Minibinder variants against a DUF429 domain-containing protein

Target, a DUF429 domain-containing protein from Halobacteriales: MTAAPDTAVAVGVDWGSNGWVTAVRDADGWDARLHPSLLPVWHAHRGAASVLVDIPIGLPERGRRACDVRAREVLGSQRRRVFLAPPHAALNAPTYAAAKRRVEARTDGSLTTQTWNVLPQVRDADVLLAEHPDAHGVVREAHPEVCFAGLGDGPIAPAKTDDEDVEARLDVLDRHGDAREAYERLVAERIDDPPAHGRRFRAGNRDDLLDAMGLAVTG

Starting binder: SPDLTRIRIIRVTAPDGRELLAQLTSQDLRDPDVPKTVRLGVVDRNHELFYFEAEVLRGRATLLEEID

Nothing here is measured: all structures and effects on binding are computed predictions.

1. S26A. Binder Ser26, in a loop, rests against target Pro120 and hydrogen-bonds to its backbone, as well as to target Arg123 and Asp124. Should S26A be adopted, the target is predicted to be held far more weakly. The mutant has no reliable docked position. Alanine lacks only the hydroxyl, so that group's hydrogen bonds probably anchor the loop. The starting binder remains the current lead.

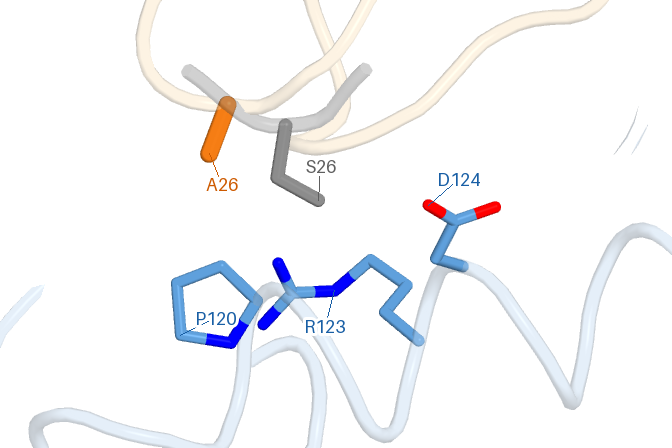
S26A beside target Pro120, Arg123 and Asp124, with the old side chain gray, the new one orange and target residues blue. The close-ups each come from a single predicted structure, whose polar contacts are dashed; the description keeps to bonds found in a majority of the models.

2. Q27V. Binder Gln27, next along the loop, only grazes target Trp15 and Gln121. In terms of predicted binding, Q27V is a large step backward from the current lead. No dependable complex emerges, and such light original contacts do not explain the loss.

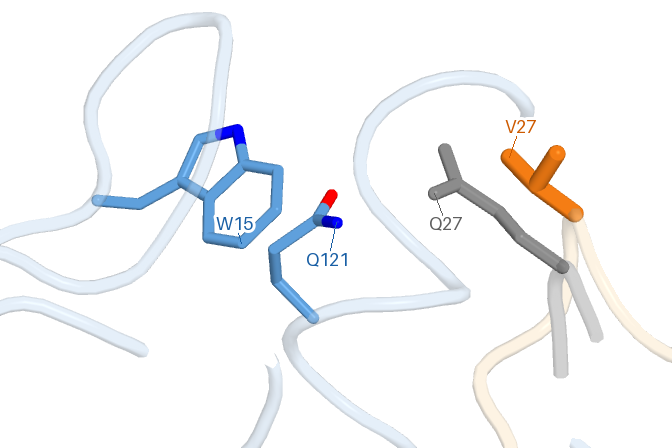
Q27V with target Trp15 and Gln121.

3. Y51L. Binder Tyr51, on strand 4, hydrogen-bonds to target His35 and lies against Pro36. As modelled, Y51L appears to compromise binding severely. The binder's placement becomes uncertain. A branched leucine may be a poor substitute for a flat ring against the proline.

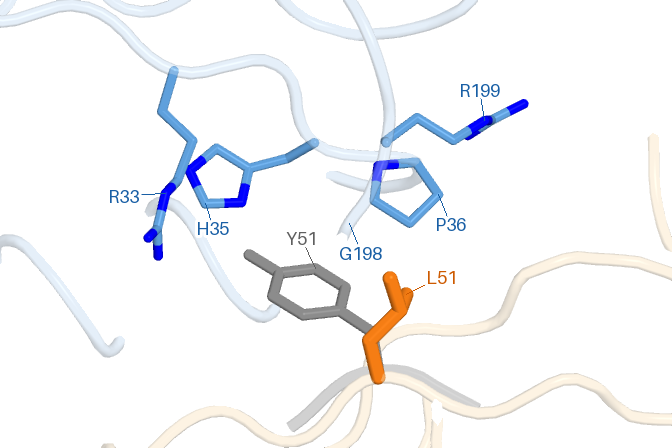
Y51L overlaid on the current lead's pose, near target His35 and Pro36.

4. T25V. Binder loop residue Thr25 touches target Ser37. For the T25V mutant, the computed strength of binding shrinks sharply. No clear binding mode remains. Valine has nearly the same shape but a methyl in place of the hydroxyl, suggesting that this spot needs some polarity.

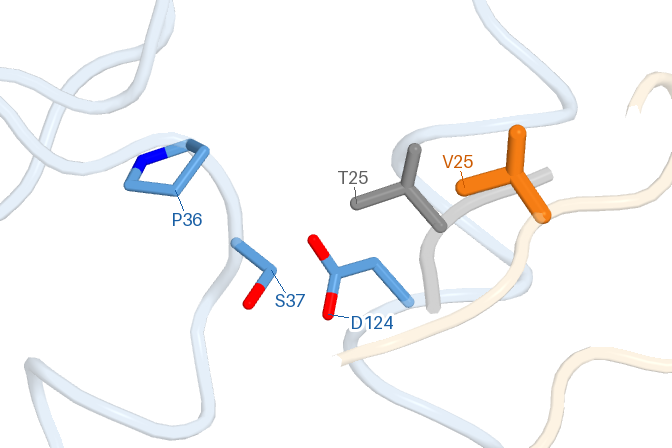
T25V with target Pro36, Ser37 and Asp124.

5. I9Y. Binder Ile9, on strand 1, sits against target Val127 and Glu131. Predicted affinity for the I9Y mutant goes down steeply. It cannot be placed reliably, perhaps because tyrosine is too bulky to fit against this target helix.

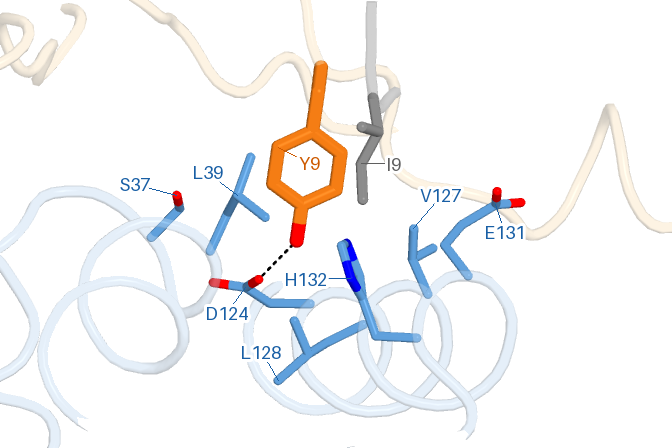
I9Y with target Leu39, Val127, Leu128 and Glu131.

6. I9Y+L21K+G41Q. Binder Ile9 contacts target Val127 and Glu131, binder Leu21 on strand 2 meets target Leu39, and binder Gly41 on strand 3 skims target Pro36, Ser37 and Pro40. Should all three mutations be adopted, the expected hold on the target is far weaker. The docking is unresolved. I9Y is already damaging alone, so the effects of the other two cannot be read.

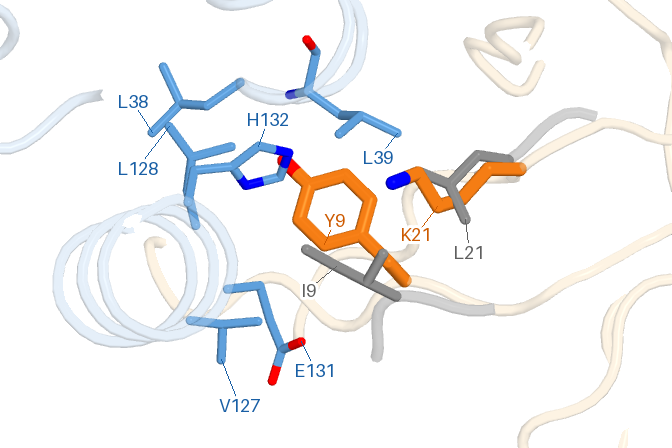
I9Y and L21K overlaid on the current lead's pose, near target Leu39, Val127 and Glu131.

7. T25E. Binder Thr25 offers target Ser37 a small, neutral side chain. For modelled binding, T25E is a major setback relative to the current lead. Glu25 touches target Pro36 and Ser37 but lies near the negative charge of target Asp124, and binder Leu21 loses contact with target Leu39. Repulsion is a likely cause. Taken with T25V, this suggests a need for a polar but uncharged residue.

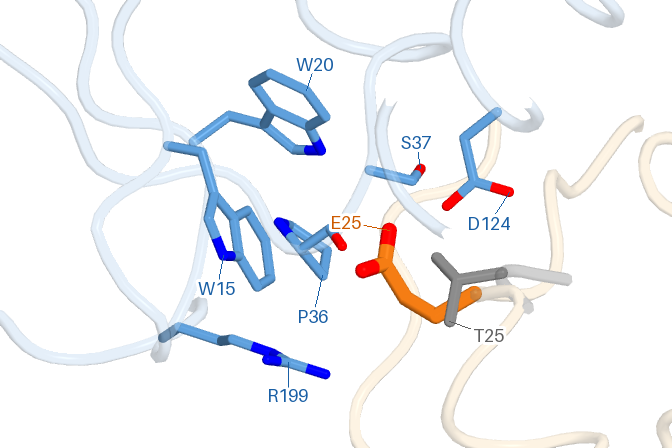
T25E with target Pro36, Ser37 and Asp124.

8. G41Y. Binder Gly41 makes only glancing contact with target Pro36, Ser37 and Pro40. By the predictions, G41Y appears to impair binding greatly. No trustworthy arrangement is found. The strand probably passes too close to the target to admit a ring.

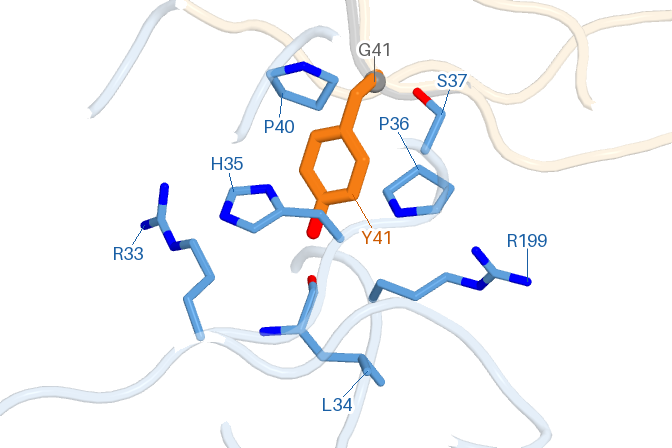
G41Y overlaid on the current lead's pose, near target Pro36, Ser37 and Pro40.

9. L49V. Binder Leu49, on strand 4, leans on Pro40 and Ala44 of a target helix. For the L49V mutant, the predicted strength of binding grows. Val49 keeps both partners, although binder Leu21 parts from target Leu39 and binder Gln23 loses its hydrogen bond to the target Leu38 backbone. The contacts do not explain the gain; valine's preference for strands may contribute. L49V is carried forward as the current lead.

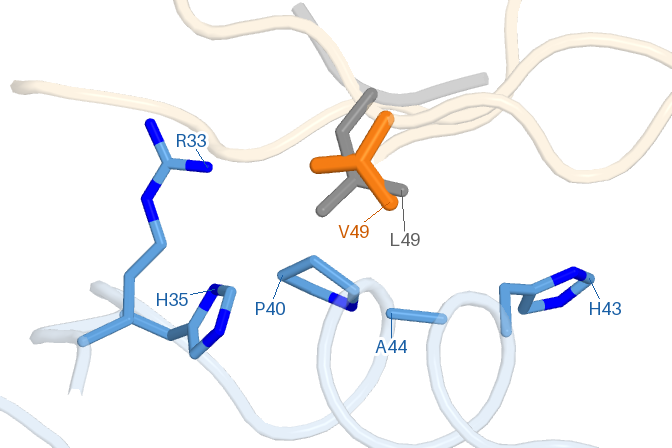
L49V with target Pro40, His43 and Ala44.

10. P2D+S26P+R39V. Binder Pro2 touches target Pro94, binder Ser26 hydrogen-bonds to target Pro120, Arg123 and Asp124, and binder Arg39 on strand 3 lies against the like-charged target Arg199. Predicted affinity for this mutant falls a long way. Asp2 just brushes target Asn92, Val39 touches target Arg199, and binder Ile9 gains contact with target Val127. Pro26 still meets target Pro120 but, lacking both a hydroxyl and a backbone NH, makes none of serine's hydrogen bonds. That loss is a plausible cause given S26A, though it is not isolated here.

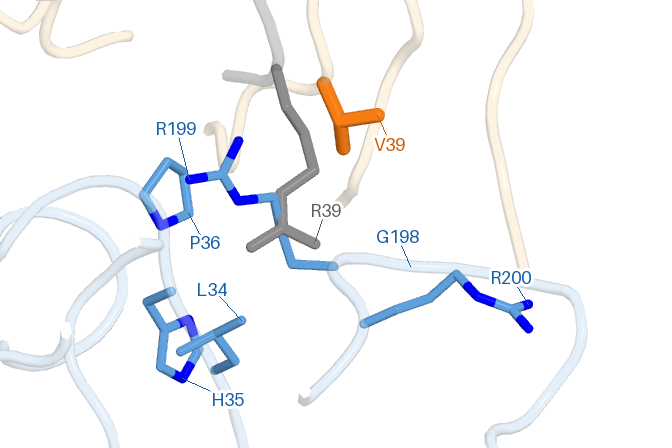
R39V with target Gly198, Arg199 and Arg200.

11. I7P. Binder Ile7, in the loop before strand 1, rests on target Arg123 and Val127. Should I7P be adopted, the target is expected to be held far more tightly. Pro7 keeps both contacts and adds target Asp124, while binder Val49 leaves target Ala44. A more compact residue may let the loop settle against the helix, and proline may also stiffen it. The current lead becomes I7P+L49V.

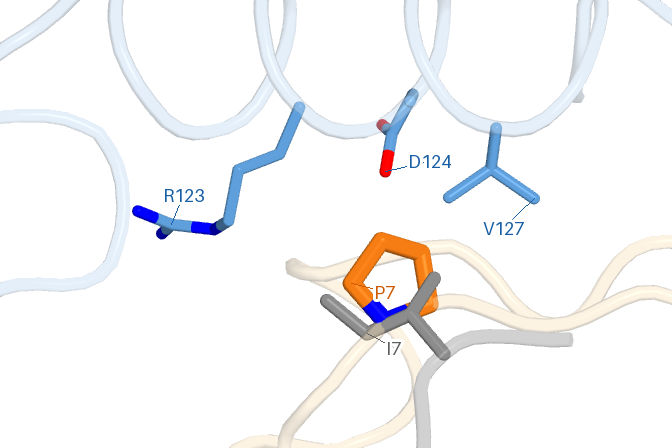
I7P with target Arg123, Asp124 and Val127.

12. G41S. Binder Gly41 now lightly touches target Pro36, Ser37, Leu39 and Pro40. In terms of computed binding, G41S is a step backward from the current lead. Ser41 presses on both prolines and hydrogen-bonds to target Ser37, yet these added contacts bring no net benefit. As with G41Y, crowding seems likely, though milder.

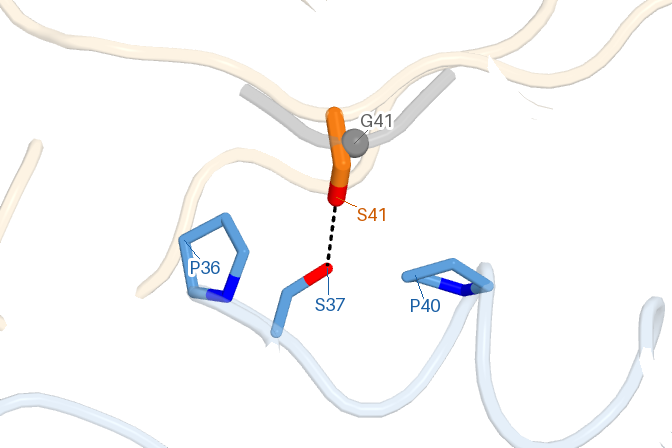
G41S with target Pro36, Ser37 and Pro40.

13. P7T+Q23M+R39V. Binder Pro7 contacts target Arg123, Asp124 and Val127. Binder Gln23, on strand 2, touches target Ser37 and Leu39 and hydrogen-bonds to the target backbone at Leu39 and Asp124. Binder Arg39 now only grazes target Pro36 and the stretch from His197 to Arg200. As modelled, the combination appears to boost binding. Thr7 hydrogen-bonds to target Asp124 and stays against Val127. Met23 gives up the hydrogen bonds but keeps the packing and reaches target Leu128, while Val39 meets target Arg200 and Phe201. Binder Glu53 gains a salt bridge to target Arg200, and target His197 trades contact with binder Asp68 for binder Tyr51 and Ile67. Better nonpolar packing and less positive charge near the target's arginines may both help, but no single mutation can be credited. All three join L49V in the current lead.

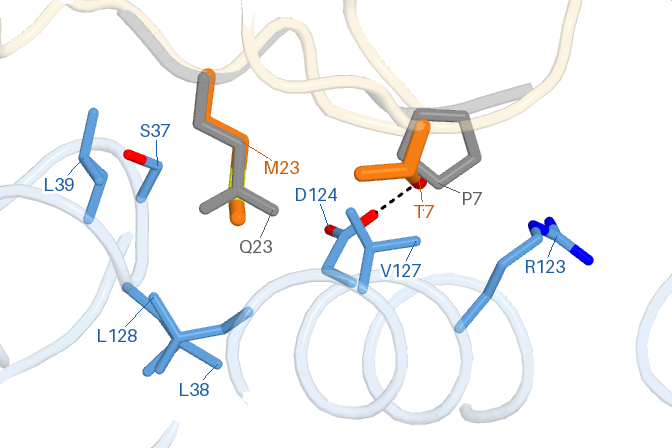
Q23M and P7T with target Ser37, Leu39, Asp124, Val127 and Leu128.

14. Y51H. Binder Tyr51 hydrogen-bonds to target His35 and lies against Pro36 and His197. For the Y51H mutant, the predicted strength of binding persists at about the same level. His51 keeps the packing without the hydrogen bond. Binder Val39 picks up target His197, and binder Ile67 loses target Arg200. Set beside Y51L, this suggests that the ring matters more than the hydroxyl. The current lead keeps Tyr51.

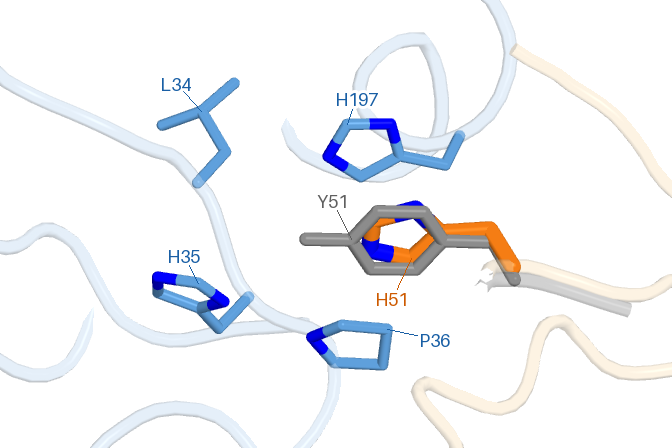
Y51H with target His35, Pro36 and His197.

15. T7M+G41W+H47Y. Binder Thr7 hydrogen-bonds to target Asp124 and touches Val127, and binder Gly41 skims the target around Pro36 and Pro40. Binder His47, on strand 4, both contacts and hydrogen-bonds to target His43 and Arg46. Predicted affinity for this mutant drops greatly. No convincing complex forms. Tryptophan at position 41 is the natural suspect after G41Y and G41S, but the other two mutations may also cost hydrogen bonds.

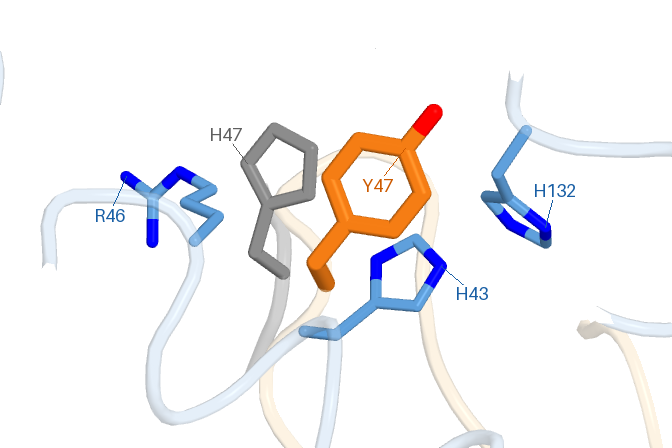
H47Y overlaid on the current lead's pose, near target His43, Arg46 and His132.

16. E53D. Binder Glu53, on strand 4, forms a salt bridge with target Arg200. Should E53D be adopted, the modelled hold on the target is far weaker. The bound position becomes uncertain. Aspartate keeps the charge but is one methylene shorter, so it probably cannot reach the arginine as well.

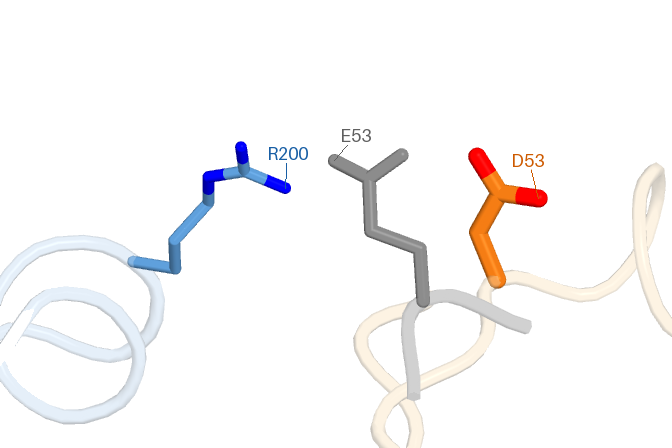
E53D overlaid on the current lead's pose, near target Arg200.

The best design overall is mutant 13, which differs from the start by I7T+Q23M+R39V+L49V. Its interface is confidently modelled, and its predicted binding is far better than that of the starting binder.

Final binder: SPDLTRTRIIRVTAPDGRELLAMLTSQDLRDPDVPKTVVLGVVDRNHEVFYFEAEVLRGRATLLEEID

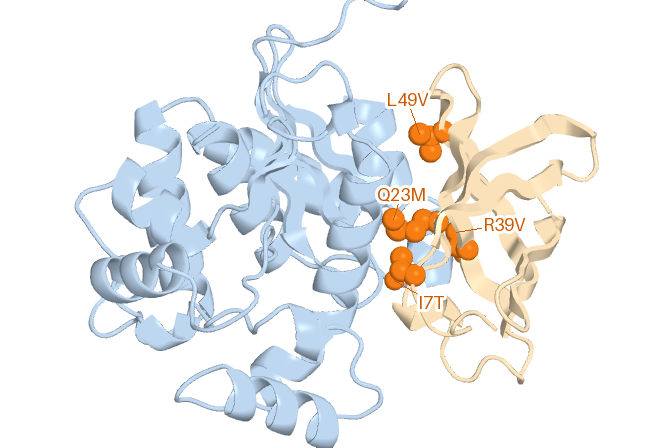
The whole final complex, with the target pale blue, the binder pale orange and side chains that differ from the start as orange spheres.

Around target Pro120, Arg123 and Asp124, the predictions favor small, uncharged binder residues: serine at 26 for its hydrogen bonds, threonine at 25, and a compact proline or threonine at 7. Against target Leu39, Pro40, Val127 and Leu128, they favor nonpolar side chains of moderate size, supplied by binder Ile9, Leu21, Met23, Val43 and Val49, with glycine at 41 apparently allowing a close approach. Target Pro36 and His197 suit an aromatic ring at binder position 51, and target Arg200 suits the full reach of binder Glu53, with Val39 alongside. Binder His47 adds hydrogen bonds to target His43 and Arg46. Support is less direct for binder positions 21, 23, 39, 43 and 47, none of which is varied alone.

The predictions disfavor removing the hydroxyl at binder position 25 or 26, putting an acid at 25 near target Asp124, adding a side chain at 41 or a bulky ring at 9, replacing Gln27 with valine or Tyr51 with leucine, and shortening Glu53.